# Side-chain changes in a nanobody designed against a Planctomycetota carrier domain

Target, a carrier domain-containing protein from Planctomycetota: MSNQVIDASTILSWLQNRISQELGCTVDEVDFDQPLDLLGLDSVSLLWIAGELAEWLKIEITTSMVFEDTSLPVLSQKTYALYVASNSAT

Starting nanobody (VHH, 118 residues): QVQLQESGGGLVQAGGSLRLSCAGSGRSLSDYIMAWFRQAPGKEREFVSSIRWSDGSTVYRDSVKGRFTIARDNAANAVYLQMNSLKPEDTAVYYCAALGLDVIRLYWGQGTQVTVSS

Structure prediction before any mutation:
């Protein structure tokens, strides 16, 4: 029985692992508190990762959410808020 | 929204070639980054190649560089994947994908089977 509760920390962990996989390193090797554009991902890779996140959570993510002075903790909180709003409407 | 239909898959001998096509309908593909992914049985879907429609820039998975070529065709509203020097490890269902850039969203085709026999 899969009991994964989706909250902001679950989203953050998913993002950290997915970005580390893309960079070819471990989660511990990356400073995820810095802005996303400083993590060493190209913008196309980041857009694909955001697309995977949107598909998983069934939310709409805008490019401004990803590229306008945000970090992974901030993105995880923003996408969690959208996820909660989406589930409340159902 | 955009709908994607792949074609061109089949059975081919190692060393052979295939050309996959992905036709878009409902929307122009010019608004998207287009990509090919593949999934072998029991494995996760993996990136193969992408093309940004606006400037034609391409990305390839290392294992297909020099063998595969992605291309766009504005008039046909389509992307293609030319696959040369095929190996048994290229056997998979190949999916066309579109990534929306205003609202970030993934759109997937139904997939086309490519089987490379040794």
């Amino acid at each position: 029985m899969s009991n994964q509760v989706i909250d902001a920390s679950t989203i953050l962990s998913w993002l950290q692992n997915r970005i580390s996989q893309e960079l070819g390193c471990t989660v511990d090797e990356v400073d995820f508190d810095q802005p996303l554009d400083l993590l060493g991902l190209d913008s196309v890779s980041l857009l694909w990762i955001a697309g995977e996140l949107a598909e998983w959570l069934k939310i709409e993510i805008t490019t401004s959410m990803v590229f306008e002075d945000t970090s992974l903790p901030v993105l995880s909180q923003k996408t969690y808020a959208l996820y909660v709003a989406s589930n409340s409407a159902t | 929204q955009v709908q994607l239909q792949e074609s061109g898959g089949g059975l081919v001998q190692a060393g052979g070639s295939l050309r996959l096509s992905c036709a878009g309908s409902g929307r122009s593909l010019s608004d998207y980054i287009m990509a090919w992914f593949r999934q072998a049985p029991g494995k996760e879907r993996e990136f193969v190649s992408s093309i940004r429609w606006s400037d034609g820039s391409t990305v390839y998975r290392d294992s297909v560089k020099g063998r595969f070529t992605i291309a766009r065709d504005n008039a046909a509203n389509a992307v293609y994947l030319q696959m040369n020097s095929l190996k048994p490890e290229d056997t998979a269902v190949y999916y066309c994908a579109a990534l929306g850039l205003d609202v970030i969203r993934l759109y997937w085709g139904q997939g086309t089977q490519v089987t490379v026999s040794s």

The site comprised a helical face around target Trp48 and a neighboring loop, target Glu60 to Thr63. Binder Ala35, Phe37, Ala97, Leu99 and Leu106 surrounded the tryptophan, while binder Ile104 formed a backbone hydrogen bond with target Ile61. Numbering is sequential along each chain, rather than by an antibody scheme.

All structures and binding outcomes here were computed, not measured. Each candidate was made from the running best and compared with it, and its changes were discarded unless it took over. Residues belong to the binder unless labeled as the target's.

## Candidate 1

Changing Leu99 to Met, Leu101 to Ser and Leu106 to His, all in CDR3, was predicted to diminish binding. No reliable binding arrangement emerged. Leu99 had contacted target Leu47 and Trp48, and Leu106 target Trp48, Gly51 and Glu52. Polar replacements at 101 and 106 may have weakened this hydrophobic cover.

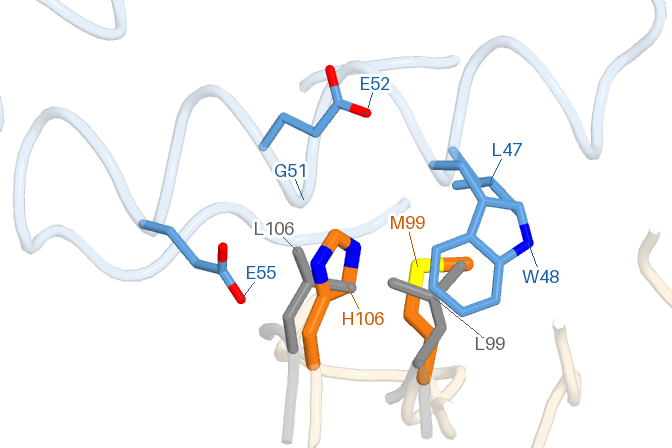
Leu106 to His and Leu99 to Met near target Leu47, Trp48 and Glu52, with old side chains gray, new ones orange and target residues blue. Throughout, dashed lines are the polar contacts of just the one model drawn; only those that persist from model to model count as bonds in the text.

## Candidate 2

With Leu99 changed to Asp and Val103 to Leu, the nanobody was expected to be a much weaker binder. Its placement became uncertain. Val103 had rested against target Glu60, but the likelier problem was a carboxylate facing target Leu47 and Trp48, where shedding water would be costly.

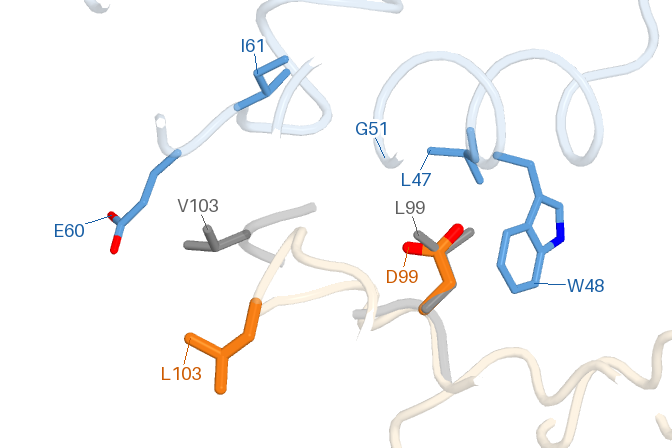
Leu99 to Asp and Val103 to Leu, overlaid on the earlier pose near target Leu47, Trp48 and Glu60.

## Candidate 3

Ile33 to Asp in CDR1, together with Leu99 to Met, came out ahead in the prediction and became the running best. Flexible, nonpolar Met99 preserved contact with target Leu47 and Trp48. Ile33 had grazed those residues and target Val44, whereas Asp33 brushed only the tryptophan. Asp102 gained a backbone hydrogen bond with target Thr63, although Ile104 left target Leu47. CDR3 may have settled more favorably along the target loop.

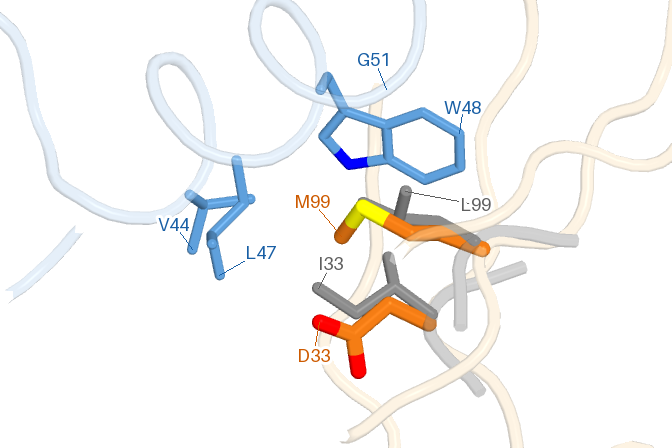
Leu99 to Met and Ile33 to Asp near target Val44, Leu47 and Trp48.

## Candidate 4

Asp31 to Val, Val103 to Ile and Ile104 to Leu were together predicted to boost binding, and all were carried forward. Position 31 stayed clear of the target, and Ile103 still met target Glu60. Leu104 traded target Ala50 and Thr63 for Leu47, retaining target Thr62 and the backbone bond with Ile61. Arg52 reached target Val44, and the Leu101 backbone hydrogen-bonded to target Thr63, suggesting a better overall fit.

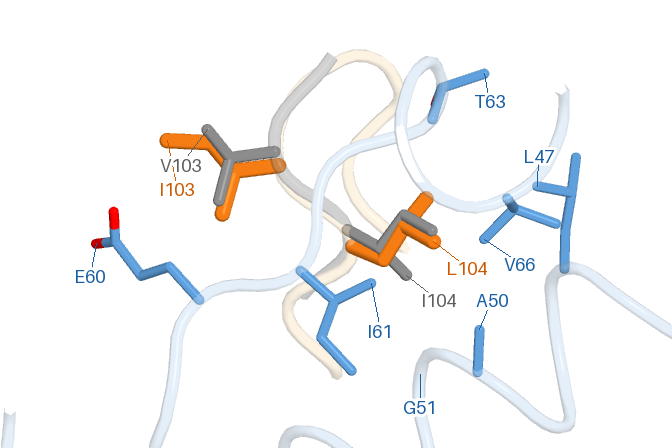
Ile104 to Leu and Val103 to Ile near target Leu47, Glu60 and Ile61.

## Candidate 5

A candidate with Ile103 to Val, Leu104 to Ser and Arg105 to Glu underperformed badly in silico. The complex could not be modelled with confidence. Serine removed the nonpolar bulk against target Leu47 and Ile61, and Glu105 replaced a salt bridge to target Glu60 with possible repulsion.

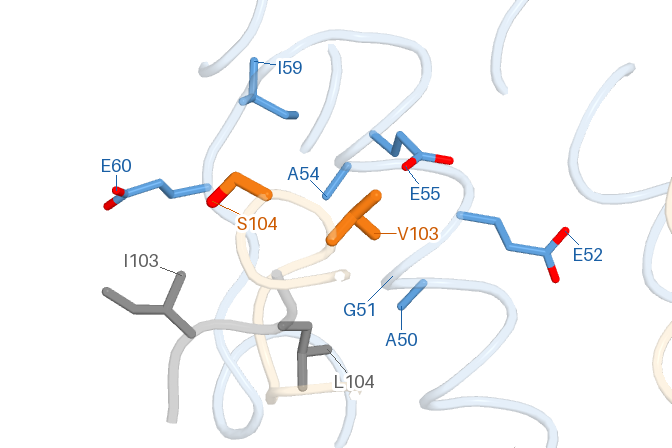
Leu104 to Ser and Ile103 to Val, overlaid on the earlier pose near target Ala54 and Glu60.

## Candidate 6

Predicted binding was far worse after Asp33 to Leu, Ile103 to Glu, Leu104 to Gly and Leu106 to Arg. No dependable pose remained. Asp33 and Leu106 had both lain against target Trp48. Glycine removed the side chain at 104, while charges replaced the two hydrophobic residues at 103 and 106, probably undermining CDR3 packing.

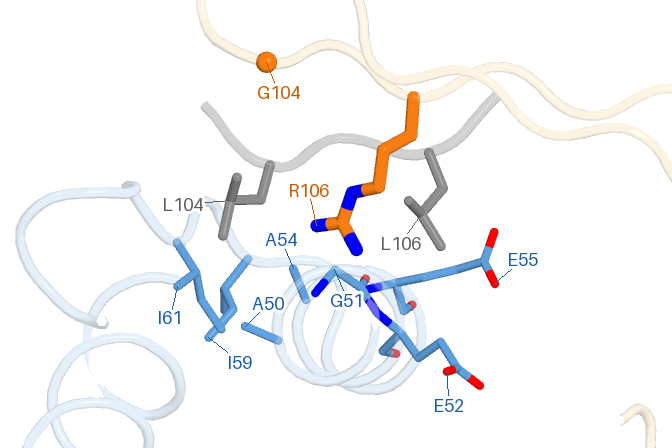
Leu106 to Arg and Leu104 to Gly, overlaid on the earlier pose near target Gly51, Glu52 and Ile61.

## Candidate 7

Ala35 to Ser, Ala98 to Leu, Asp102 to Ser and Leu104 to Phe came out far behind in the prediction. The docking was unresolved. Both alanines had been near target Trp48, and Asp102 had bonded to target Thr63 through its backbone. Added polarity at 35 or bulk at 98 and 104 may have spoiled the fit.

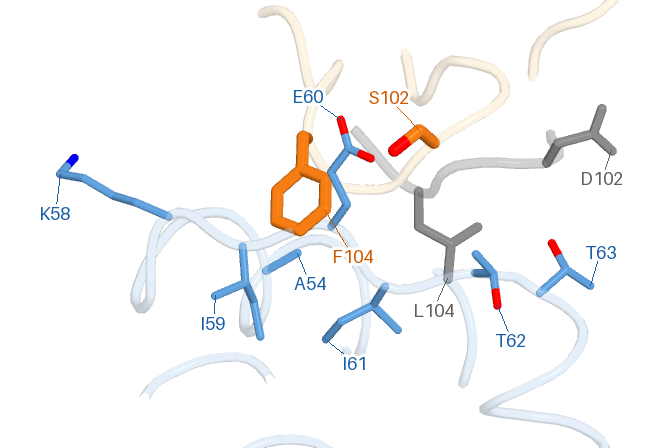
Leu104 to Phe and Asp102 to Ser, overlaid on the earlier pose near target Ile61 and Thr63.

## Candidate 8

The combination of Ser50 to Asp in CDR2, Leu101 to Phe and Leu104 to His was predicted to bind worse. The nanobody docked differently. Position 50 moved from target Trp48 to a hydrogen bond with target Thr63, Phe101 made no lasting contact, and His104 abandoned target Ile61 for Trp48. The new contacts apparently did not compensate for the lost backbone bonds.

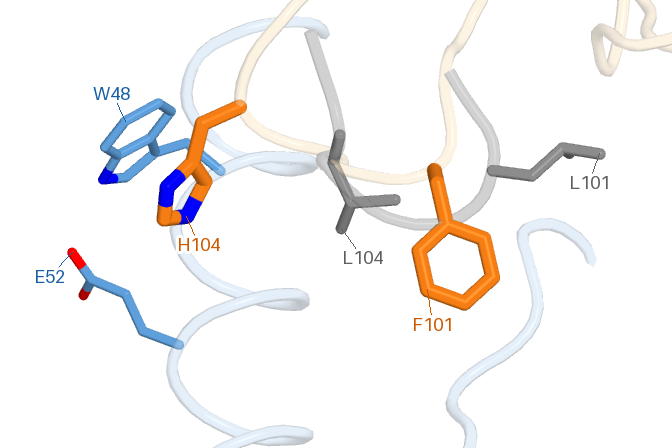
Leu104 to His and Leu101 to Phe near target Trp48 and Glu52, with the old binder overlaid on the new pose.

## Candidate 9

Ser50 to Asp, Ala97 to Asp and Asp102 to Arg were predicted to diminish binding sharply. No trustworthy complex was obtained. Ser50 and Ala97 had both lined the space around target Trp48, which probably accommodated two carboxylates poorly. Position 102 had bonded through its backbone, leaving the arginine's effect unclear.

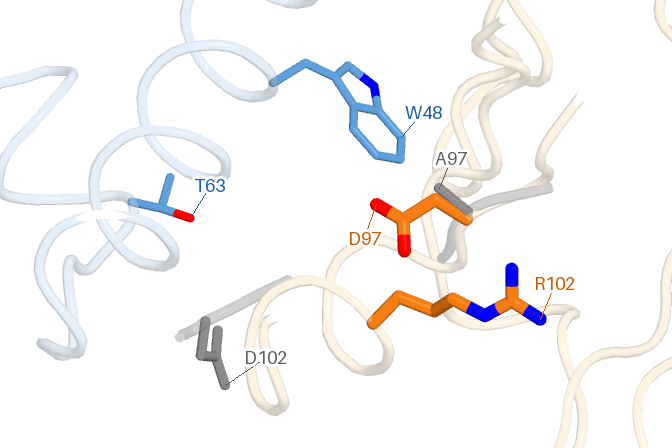
Asp102 to Arg and Ala97 to Asp, overlaid on the earlier pose near target Trp48 and Thr63.

## Candidate 10

Changing Met34 to Val, Ala35 to Trp and Ala98 to Val gave what was expected to be a far weaker binder. Its orientation was uncertain. Met34 and Ala98 had only skimmed target Trp48, but Ala35 had sat directly against it, so a bulky indole there plausibly took the space the target needed.

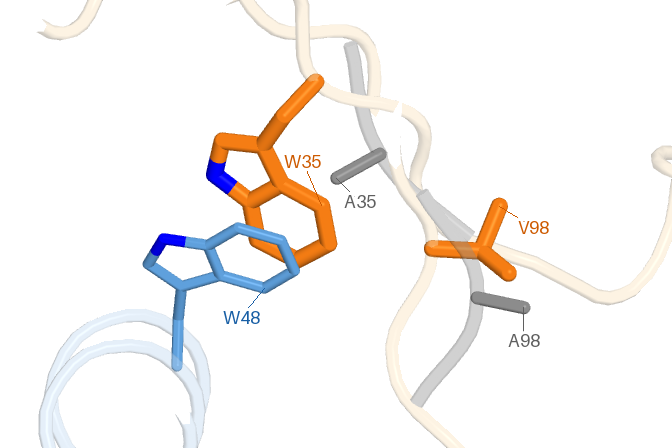
Ala35 to Trp and Ala98 to Val beside target Trp48.

## Candidate 11

Val59 to Leu, Leu101 to Phe, Leu104 to Tyr and Leu106 to Ile together underperformed by a wide margin in silico. No binding mode was well defined. Val59 had touched target Val44, while the three leucines had engaged the target's helix and loop. As in candidates 7 and 8, a rigid ring at 104 may have fitted poorly.

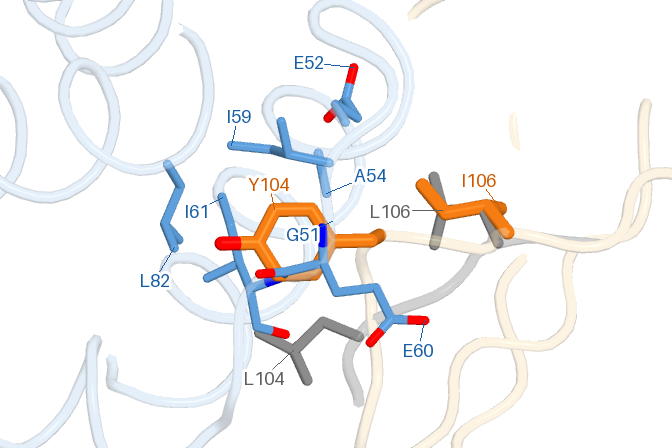
Leu104 to Tyr and Leu106 to Ile, overlaid on the earlier pose near target Gly51, Glu52 and Ile61.

## Candidate 12

With Met34 to Ser, Trp53 to Gly, Ser54 to Glu and Leu106 to Ile, the candidate outperformed the running best in silico and replaced it. Ile106 kept leucine's contacts with target Trp48, Gly51 and Glu52. Position 34 remained peripheral, CDR2 positions 53 and 54 stayed off the target, and Arg105 lost its salt bridge to target Glu60. The contacts did not explain the gain.

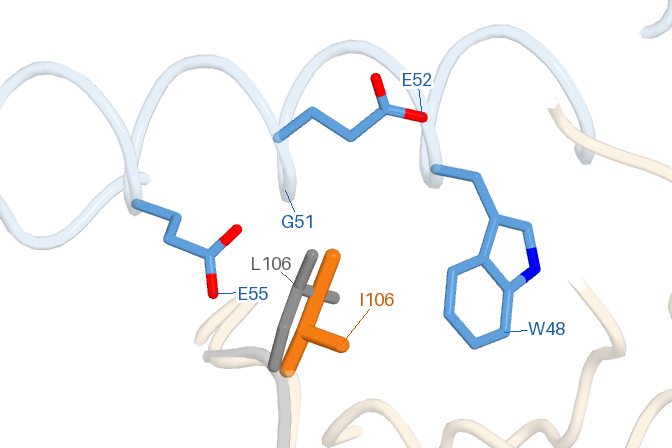
Leu106 to Ile near target Trp48, Gly51 and Glu52.

## Candidate 13

Ala35 to Arg, Leu101 to Thr and Ile106 to Ala were predicted to weaken binding greatly. Arg35 still met target Trp48, but Thr101 lost the hydrogen bond to target Thr63. Ala106 gained a backbone bond with target Gly51 and lost target Glu52. Despite new contacts elsewhere, Arg45 lost its salt bridge to target Glu55, and Arg52 and Val59 left target Val44. A large, charged residue at 35 may have unsettled the interface.

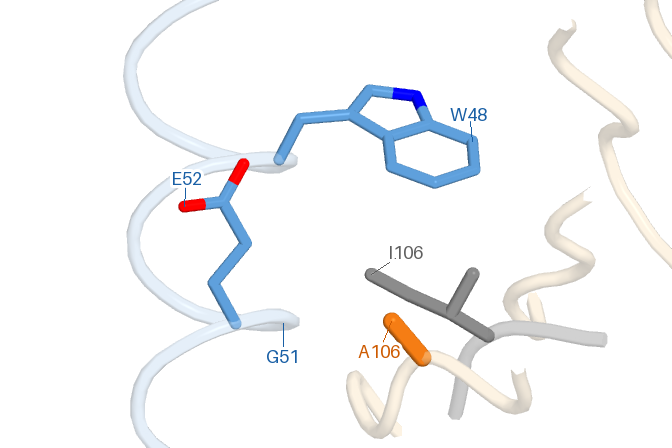
Ile106 to Ala near target Trp48, Gly51 and Glu52.

## Candidate 14

The prediction placed Val59 to Thr, Ile103 to Met and Ile106 to Val far behind the running best. The binding geometry changed. Position 59 moved from target Val44 to Glu68, position 103 from target Glu60 to Leu47, Thr62 and Thr63, and Val106 touched only target Leu47. Reduced hydrophobic surface at 59 and 106 may have destabilized the earlier arrangement.

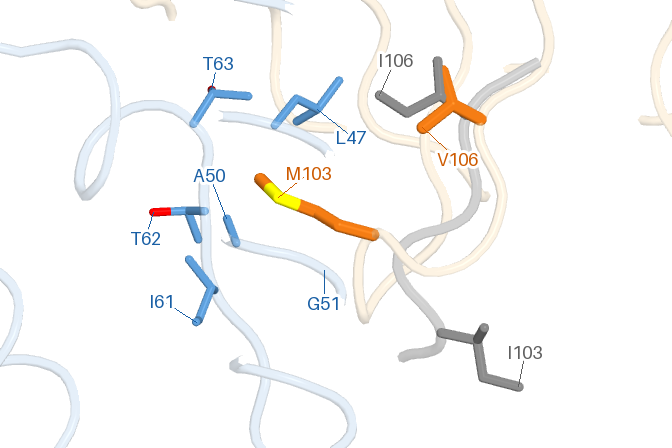
Ile103 to Met and Ile106 to Val near target Leu47, Thr62 and Thr63, with the old binder overlaid on the new pose.

## Candidate 15

A much weaker binder was expected from Asp33 to Tyr, Ser34 to Arg, Ser50 to Thr and Ala97 to Glu. The nanobody shifted, and positions 33, 35, 37 and 50 all lost target Trp48. Charged Arg34 and Glu97 lay against that ring, with Arg34 also near the like charge of target Arg18, and the salt bridge to target Glu55 disappeared. These costs presumably outweighed the packing gained elsewhere.

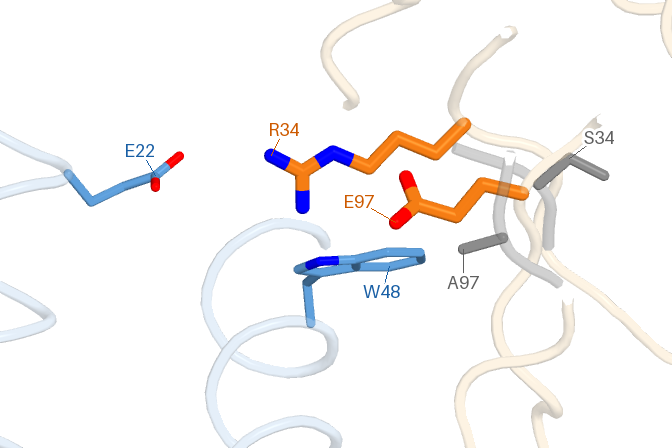
Ser34 to Arg and Ala97 to Glu near target Glu22 and Trp48.

## Candidate 16

After Arg52 to Tyr and Leu104 to Val, the nanobody was predicted to bind far worse. Tyr52 lost the contact with target Val44. Val104 kept leucine's partners and backbone bond and added target Ala50 and Thr63, much like the original isoleucine. The loss at 52 or a poorer fit of β-branched residues at 104 could have been responsible.

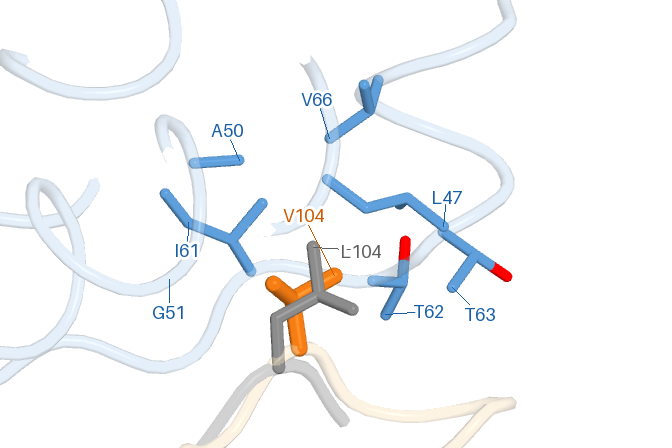
Leu104 to Val near target Leu47, Ala50, Ile61 and Thr63.

## Candidate 17

Arg52 to Val, Ala97 to Phe and Leu104 to Asn markedly underperformed in silico. In a new orientation, position 52 moved from target Val44 to Thr62, position 97 moved from target Trp48 to Leu47, and Asn104 disengaged. Phenylalanine probably crowded the space for the tryptophan, while asparagine offered little to a nonpolar patch.

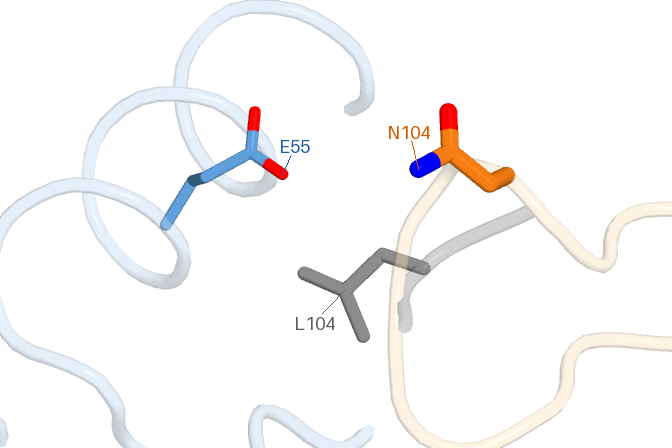
Leu104 to Asn with target Glu55, with the old binder overlaid on the new pose.

## Candidate 18

Asp33 to Ile, Gly53 to Trp, Met99 to Leu and Leu104 to Ile, all returns to starting residues, came out far behind in the prediction. Position 33 moved from target Trp48 to Val44, Trp53 stayed away from the target, and Leu99 kept methionine's partners. Ile104 reproduced the contacts of Val104. Arg52 and Val59 lost target Val44, and Trp108 no longer lay against target Glu55, suggesting a looser fit at the edges.

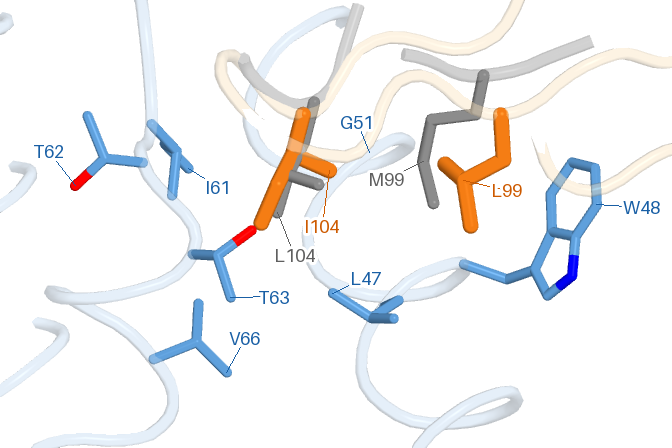
Leu104 to Ile and Met99 to Leu near target Leu47, Trp48 and Ile61.

## Final design

Candidate 12 was the overall best, combining its changes with those of candidates 3 and 4. It had a confidently modelled interface and was predicted to bind far better than the starting nanobody.

Final sequence: QVQLQESGGGLVQAGGSLRLSCAGSGRSLSVYDSAWFRQAPGKEREFVSSIRGEDGSTVYRDSVKGRFTIARDNAANAVYLQMNSLKPEDTAVYYCAAMGLDILRIYWGQGTQVTVSS

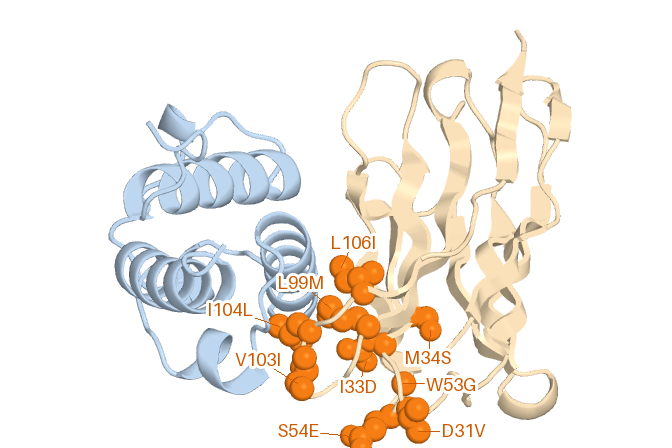
The final complex, with the target pale blue, the binder pale orange and side chains that differ from the start as orange spheres.

## What the predictions favored

Changes always came in groups, so individual preferences were inferred. The predictions favored enclosing target Trp48 with small residues at 35, 50 and 97, aromatic framework residues Phe37 and Phe47, and aliphatic Met99 and Ile106. Asp33 was accommodated beside the ring, but candidates adding charge or bulk at 35 or 97, or charge at 50, 99 or 106, all fell behind.

Along the target loop, the favored arrangement had Ile103 against target Glu60, Leu104 against target Leu47 and Ile61, and backbone hydrogen bonds from positions 101, 102 and 104. At the edges, Arg52 and Val59 covered target Val44, while Arg45 and Trp108 engaged target Glu55. Overall, the predictions favored preserving these contacts, leaving room for the target tryptophan, and avoiding polar, aromatic or β-branched replacements for Leu104.